Student: The target is a phage tail assembly chaperone from Burkholderia: MNRFEWTHDLMVRTLETMYPGKKHGPDFIVGVPVGQTGKQAGNPLIMQWKGADPEPKYADVYGAFKAQERSIREADARSLRDDILRNTDQFAHAPPDAPDAVRAKAEAWIAYREALRTLPEQPGFPFDIDWPLSPA

The starting design is a 64-residue minibinder: SSIEFVYPIVFDEDGKELETEIENKEDDTRFRMVIQKDGDKYIVRVYVFNAEKNEFELVKEQEF

Predicted starting complex, target first:
Amino acid sequence: MNRFEWTHDLMVRTLETMYPGKKHGPDFIVGVPVGQTGKQAGNPLIMQWKGADPEPKYADVYGAFKAQERSIREADARSLRDDILRNTDQFAHAPPDAPDAVRAKAEAWIAYREALRTLPEQPGFPFDIDWPLSPA
Amino acid sequence: SSIEFVYPIVFDEDGKELETEIENKEDDTRFRMVIQKDGDKYIVRVYVFNAEKNEFELVKEQEF
């Protein structure tokens, strides 16, 4: 049973659309309840709000998210996908004369990264995303 | 996007009240967060340290 409807990052992205030019950290802080294993356990909330603009109500931020939900979920998913691709680029290589096990692992990383590149082609994207399993 | 850090508020599934303290890395604002079980719900309370009074002040409550 989920105790939340959206994530820390979705709320941050929503706030950025409501207030162009505001940044998470300098202008506001979003927090999210997590369990002792690090899994999300509750809805995000604004922990700190700076500057002259009045702090938006939670319901207004969530409403803005729902009104833009596809766009915001897509940006979030693409950003995460891009981060994973950047952080795994070094694994997708092996010399042609490497041992068979080393070459097979590099091929598994290449396939994983290709599945990541084609995420937006999934029928459920960006609401239902089947994230590929990493070879690690 | 400006998402550099996720700010966790640690939650105990058995309902034990937990306190988490975090600082905003941009201005060193001190937060103290307490999650309390209230029946089948949980309430998160966020406090901010007021250096002039030398005390934490409640600034936010939210159920989940």

How does it sit?

Tutor: Every structure and effect here comes from a computed prediction of the interface, not from measurement. The binder's Tyr7, Ile9 and Phe11 make backbone hydrogen bonds with a target strand at Val32 and Val34. Binder Phe31, Met33 and Val46 gather around target Met47, while the binder's N-terminus rests against a target helix.

Student: We begin with Ser2Lys, Phe11Val, Asp12His and Asp27Ser. Ser2 hydrogen-bonds to target Glu16, Phe11 lies against target Val34, Asp12 grazes target Gln36, and Asp27 forms a salt bridge with target Lys50. What happens?

Tutor: The variant scores below the start, which remains the parent, our best design so far. Its placement is uncertain, but losing a salt bridge and an aromatic ring may contribute.

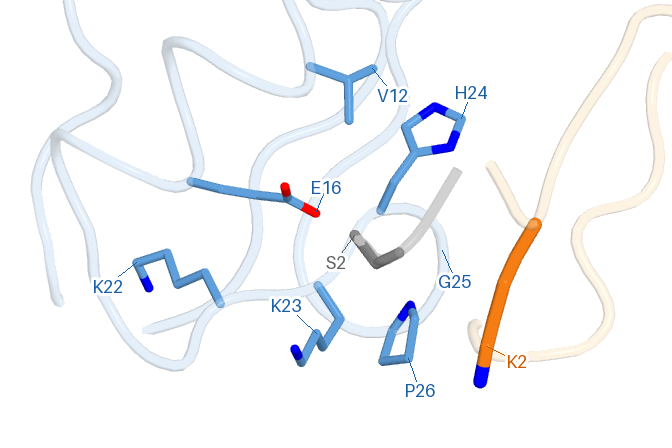
Ser2Lys overlaid on the parent's pose, with the old side chain gray, the new one orange, and target residues including Glu16 and His24 blue. Dashes in these pictures mark polar contacts in a single prediction; some don't hold up in repeat predictions, and the text doesn't count them.

Student: What about Ile3Lys, Leu18Ile and Gln62Glu? Ile3 touches target Asp9, Val12 and Arg13, Leu18 brushes target Gln36, and Gln62 hydrogen-bonds to target Pro44's backbone.

Tutor: They are predicted to weaken binding, and no reliable pose emerges. One possible cost is that glutamate cannot donate a hydrogen bond as glutamine does.

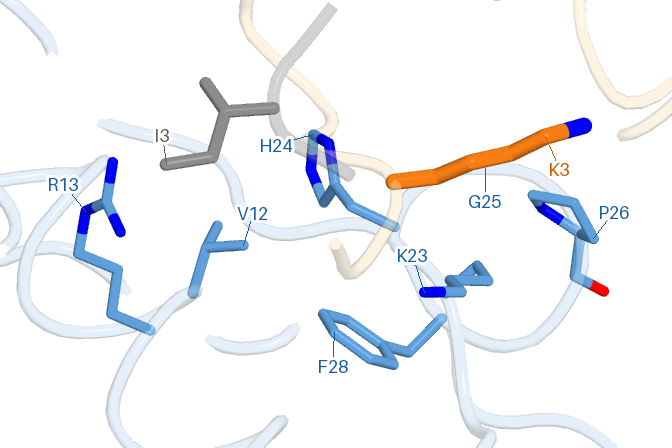
Ile3Lys overlaid on the parent's pose, with target Val12, Arg13 and His24.

Student: Next come Ser2Gln, Glu26Thr and Asp27Glu. The old residues meet target Glu16, Pro26 and Lys50, respectively.

Tutor: This round scores below the parent. Position 27 keeps its charge, but without a dependable pose the cause stays open.

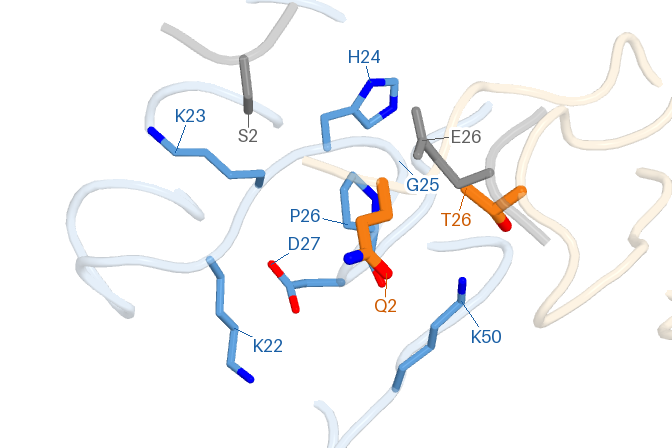
Ser2Gln and Glu26Thr overlaid on the parent's pose, with target His24, Gly25 and Pro26.

Student: And Ser2His, Phe11Val, Lys60Val and Phe64Leu? Beyond the Ser2 and Phe11 contacts, Lys60 pairs with target Glu55, and Phe64 covers target Pro33, Ala41 and Gly42.

Tutor: Predicted binding weakens, and the binder has no clear position. Shrinking two aromatics and removing a charge pair plausibly sacrifices useful contact.

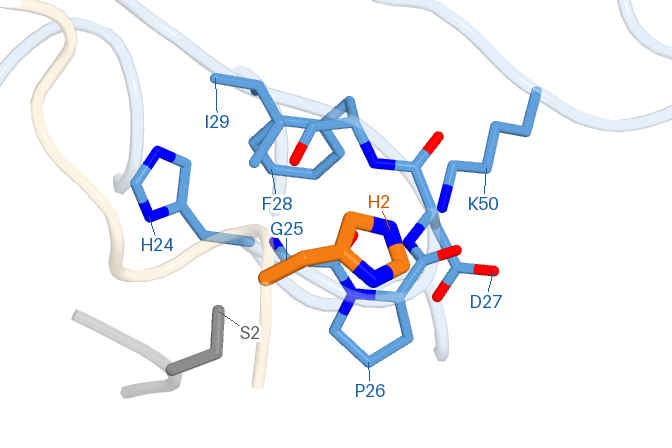
Ser2His overlaid on the parent's pose, with target His24, Gly25 and Pro26.

Student: How do Ile9Leu, Phe11Pro and Gln62Thr fare? Ile9 and Phe11 both bond to target Val34's backbone, and Gln62 touches target Leu45 and Tyr58.

Tutor: They score below the parent, with an unresolved pose. Proline has no backbone NH and could alter the strand pairing, though its own effect isn't isolated.

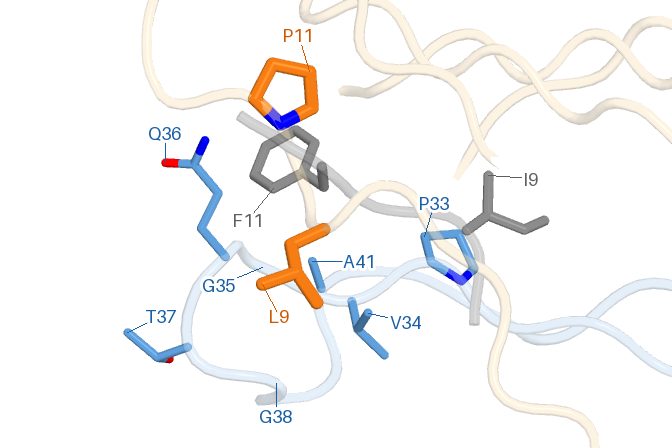
Ile9Leu and Phe11Pro overlaid on the parent's pose, with target Pro33, Val34 and Gln36.

Student: Now Phe5Thr, Leu18Lys and Val59Ile. Phe5 only skims target His8 and His24, Leu18 target Gln36, and Val59 target Met47.

Tutor: The set is predicted to weaken binding. There is no trustworthy pose, and such faint original contacts don't explain the loss.

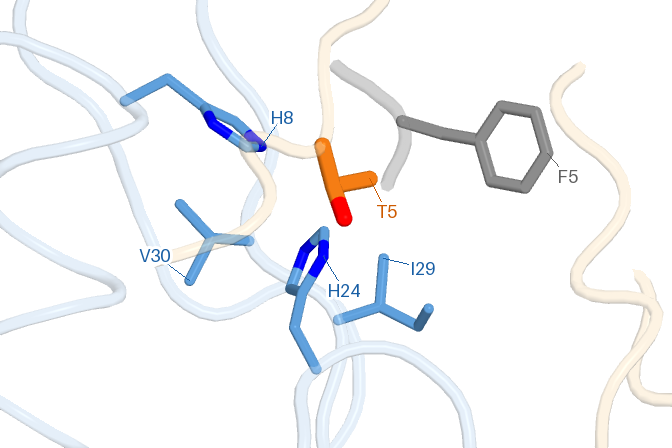
Phe5Thr overlaid on the parent's pose, with target His8, His24 and Ile29.

Student: What of Ser2Tyr, Ile9Leu and Val46Ile? Ser2 bonds to target Glu16, while Ile9 and Val46 both touch target Met47.

Tutor: This scores below the parent. Reshaping two neighbours of that methionine might disturb the fit, but the placement is too uncertain to tell.

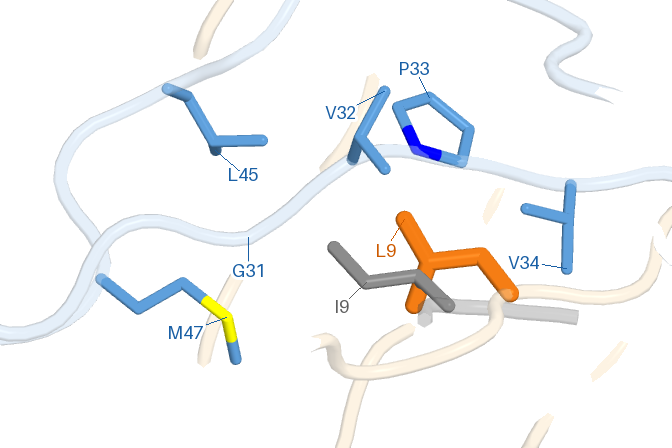
Ile9Leu with target Gly31, Val32 and Met47.

Student: Then Ser1His, Ile3Tyr and Asn24His. Ser1 grazes the target helix, Ile3 rests on it, and Asn24 hydrogen-bonds to target Gly25 and Gln48.

Tutor: Binding is expected to weaken, so the start remains the parent. No pose is convincing, though histidine may be unable to reproduce asparagine's two bonds.

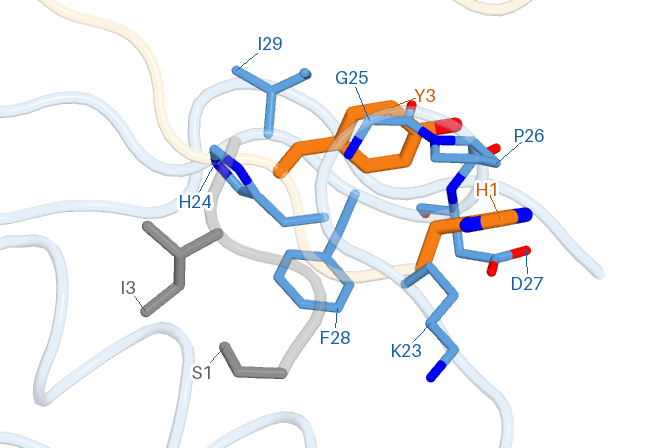
Ile3Tyr and Ser1His overlaid on the parent's pose, with target Lys23, His24 and Pro26.

Student: Consider Glu4Thr, Phe5Tyr, Phe11Pro and Glu26Tyr. Glu4 has no lasting contact, Phe5 skims target His8 and His24, Phe11 bonds to target Val34, and Glu26 lies on target Gly25 and Pro26.

Tutor: This scores above the parent, and all four substitutions carry forward. Tyr26 covers the same target loop, where a flat ring may suit glycine and proline. Thr4, Tyr5 and Pro11 make no persistent contact. The binder's strand seems to slide, since Pro8 now bonds to target Val34, and Ser2 loses its bond to target Glu16. No single substitution can take the credit.

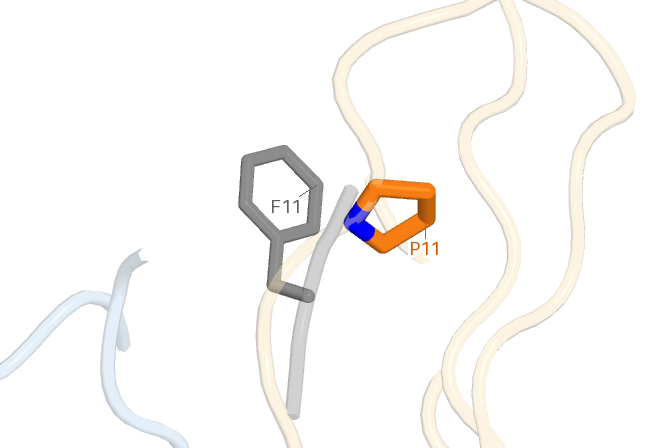
Phe11Pro, with the old binder overlaid on the new pose and no target residue near enough to draw.

Student: What about Ser2Asn, Ile22Asp, Met33Ile and Val46Trp? Ser2 and Ile22 have no stable target contact in this parent, while Met33 and Val46 press against target Met47.

Tutor: They score far below the parent, with no reliable placement. Tryptophan may crowd the target methionine, and aspartate may destabilize the binder's own strand.

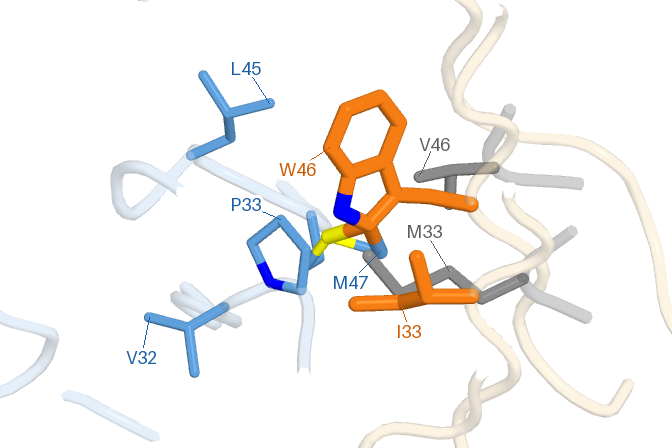
Met33Ile and Val46Trp with target Pro33, Leu45 and Met47.

Student: Next are Tyr7Phe, Ile9Leu and Asp12Lys. Tyr7 now just brushes target Val34, and Ile9 rests on target Gln36, which Asp12 grazes.

Tutor: They are predicted to strengthen binding greatly, and this becomes the parent. The pose shifts. Phe7 nestles against target Gly31, Val32 and Met47, with backbone bonds to target Val32 and Val34. Leu9 touches target Pro33 and bonds to target Val34, while Lys12 has no steady partner. Thr4 and Tyr5 gain hydrogen bonds to target Asp9 and His8, respectively.

Phe7 thus occupies the place Ile9 held at the start, a shift of two residues along the strand. A ring without a hydroxyl probably suits this greasy patch, although the three substitutions aren't separated.

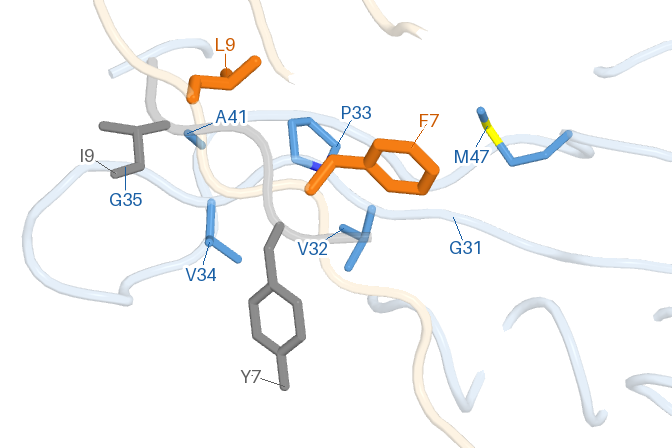
Tyr7Phe and Ile9Leu with target Val32, Pro33, Val34 and Met47.

Student: And Ser2Tyr with Leu18Ala? Neither old residue keeps contact with the target.

Tutor: The pair scores far below the parent. Tyr2 reaches target Asp9 and Val12, but Thr4 and Tyr5 lose their bonds to the helix, and Phe7 leaves target Gly31. Leu18 may support the binder's fold, so trimming it could disturb the interface indirectly.

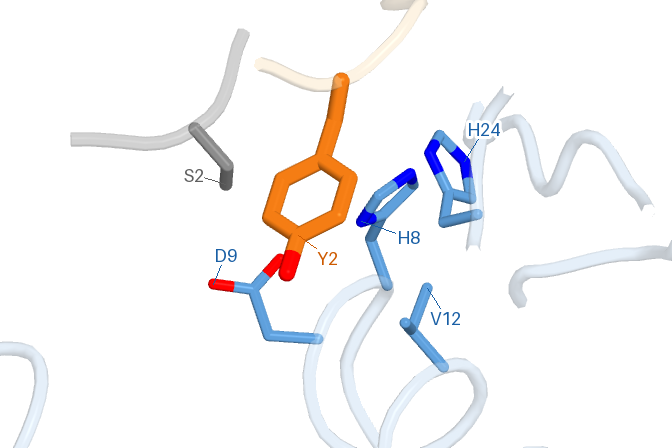
Ser2Tyr with target His8, Asp9 and Val12, the old binder overlaid on the new pose.

Student: Suppose Ser2Tyr comes with Asp38Lys and Val46Ile. Of the old residues, only Val46 holds a contact, with target Met47.

Tutor: That scores about level, and the parent stays. Tyr2 lies along target Asp9, Val12, Arg13 and Glu16, hydrogen-bonding to the last, and Ile46 still touches target Met47. Thr4 loses its bond to target Asp9, and binder Tyr42 leaves target Gly42, so gains and losses may cancel.

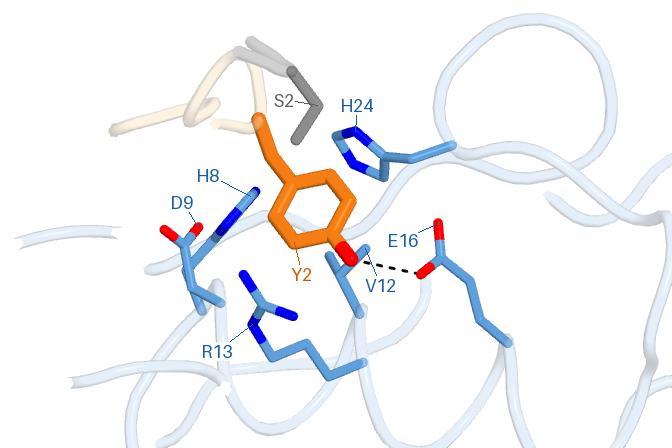
Ser2Tyr with target Asp9, Val12, Arg13 and Glu16.

Student: How about Ser2Tyr with Val6Arg? Ser2 is unengaged, and Val6 leans on target Val34.

Tutor: This pair scores above the parent and replaces it. Tyr2 again covers the helix and bonds to target Glu16, this time with no losses elsewhere. Arg6 keeps the contact with target Val34, presumably through its hydrocarbon stem. The added helix contact is a likely benefit, but arginine may contribute too.

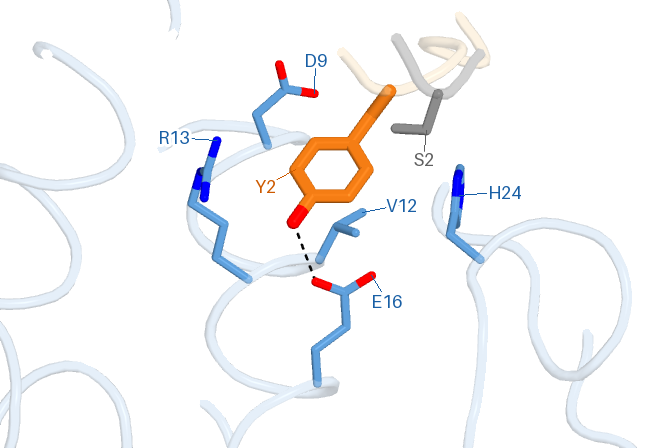
Ser2Tyr beside target Asp9, Val12, Arg13, Glu16 and His24.

Student: Now Tyr2Ser, Tyr5Phe and Arg6Val. Tyr2 and Arg6 sit as you describe, and Tyr5 touches target His24 and Ile29, with backbone bonds to target His8 and Val32.

Tutor: Predicted binding weakens. Phe5 and Val6 preserve their positions' contacts, whereas Ser2 lets go of the helix. That supports a role for Tyr2 without isolating it.

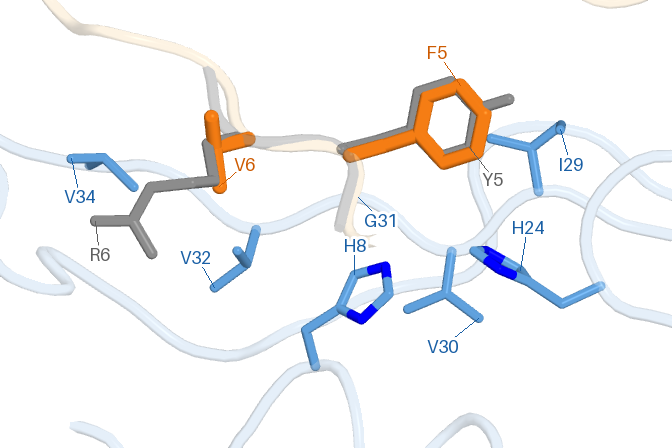
Tyr5Phe and Arg6Val with target His8, His24, Ile29 and Val34.

Student: What follows from Leu9Ala, Ile35Leu, Lys37Gln and Lys41Ser? Leu9 and Ile35 both touch target Pro33, and the lysines skim the target's N-terminus.

Tutor: The variant falls far below the parent. Ala9 keeps its backbone bond to target Val34 but no longer reaches target Pro33, which Leu35 still touches. Gln37 bonds to target Arg3, Ser41 has no partner, and Tyr42 leaves target Asn2. The lost packing at position 9 may matter most, suggesting that backbone pairing needs side-chain support.

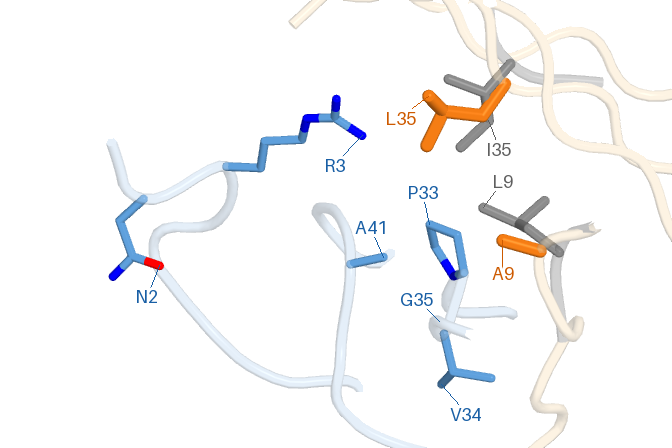
Leu9Ala and Ile35Leu with target Arg3, Pro33 and Val34.

Student: And Pro8Lys with Gln62Val? Pro8 lightly touches target Val34, and Gln62 rests on target Tyr58.

Tutor: They are predicted to weaken binding. Lys8 lies against target Val34 and Gln36, bonding to the latter's backbone. However, Val62 hardly reaches target Tyr58, and Tyr42 loses its contact with target Asn2 and a bond to target Asn43. Those losses seem to outweigh the gain.

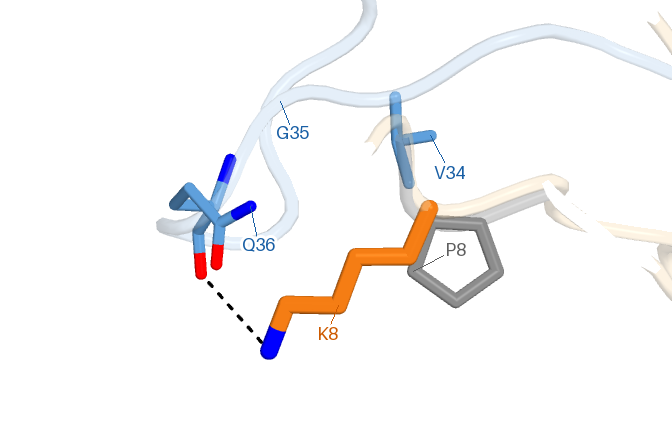
Pro8Lys with target Val34, Gly35 and Gln36.

Student: Take Arg6Ser, Phe7Tyr, Lys37Tyr and Val46Ile. Arg6 touches target Val34, Phe7 pairs with the target strand, Lys37 grazes target Met1 and Asn2, and Val46 meets target Met47.

Tutor: This round scores far below the parent. Ser6 disengages, and Tyr7 loses both backbone bonds, merely brushing target Val34. Tyr37 gains target Arg3 and Ile46 adds target Leu45, without compensating. Burying a hydroxyl at position 7 is probably costly, which fits the earlier gain that included Tyr7Phe, though both rounds mix substitutions.

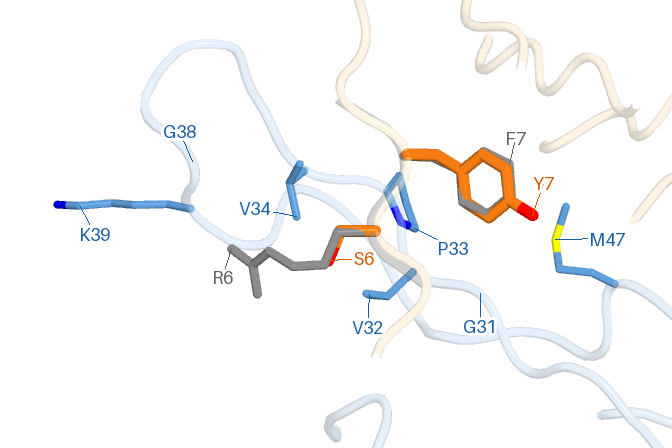
Phe7Tyr and Arg6Ser with target Gly31, Val32, Val34 and Met47.

Student: What about Lys37Tyr, Val46Ile and Gln62Ala? Lys37 skims the target's N-terminus, Val46 touches target Met47, and Gln62 target Tyr58.

Tutor: Binding is predicted to weaken sharply, so the parent stays. Tyr37 finds no steady partner, Ile46 remains on target Met47, and Ala62 only grazes target Leu45. Phe7 and Phe64 gain target Pro33, but Phe7 loses target Met47, Asn24 loses target Ile29, and Ile3 loses its bond to target His24. Less support at position 62 and more bulk at 46 may tilt the binder.

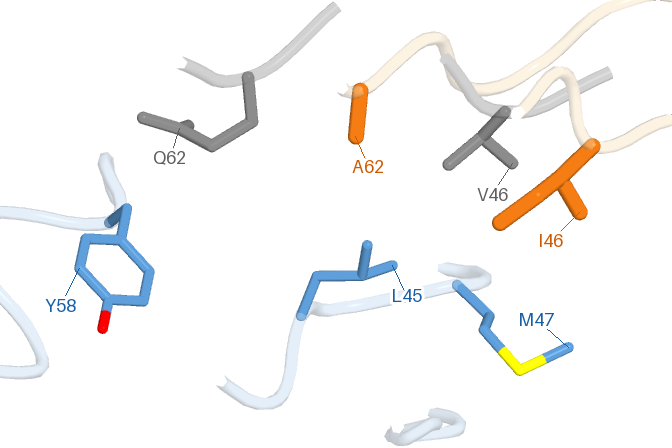
Val46Ile and Gln62Ala with target Leu45, Met47 and Tyr58.

Student: Which design comes out best?

Tutor: The parent produced by Ser2Tyr and Val6Arg: SYITYRFPLVPKEDGKELETEIENKYDDTRFRMVIQKDGDKYIVRVYVFNAEKNEFELVKEQEF

It scores far above the start, with a confidently predicted interface. It carries Ser2Tyr, Glu4Thr, Phe5Tyr, Val6Arg, Tyr7Phe, Ile9Leu, Phe11Pro, Asp12Lys and Glu26Tyr.

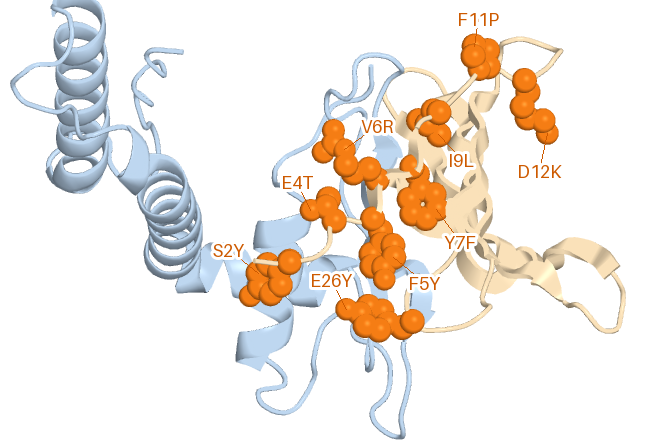
The whole final complex, with the target pale blue, the binder pale orange, and side chains that differ from the start as orange spheres.

Student: So what does this target want from a binder?

Tutor: The predictions favor a strand whose positions 5, 7 and 9 pair with the backbone of target Val32 and Val34. Its preferred side chains are an aromatic at 5 against target His24 and Ile29, phenylalanine at 7 beside target Met47, and leucine at 9 on target Pro33. Tyrosines at 2 and 26 appear to suit the target's helix and its Gly25–Pro26 loop, respectively.

The favored design also keeps hydrophobic Phe31, Met33 and Val46 around target Met47, and Gln62 against target Tyr58. Its Asn24 and Thr29 hydrogen-bond to target Gln48, while Asp27 and Lys60 form salt bridges with target Lys50 and Glu55.

The predictions argue against a hydroxyl on the ring at 7, short side chains at 9, 18 or 62, and great bulk at 46. Because the substitutions always come in groups, each of these preferences remains an inference.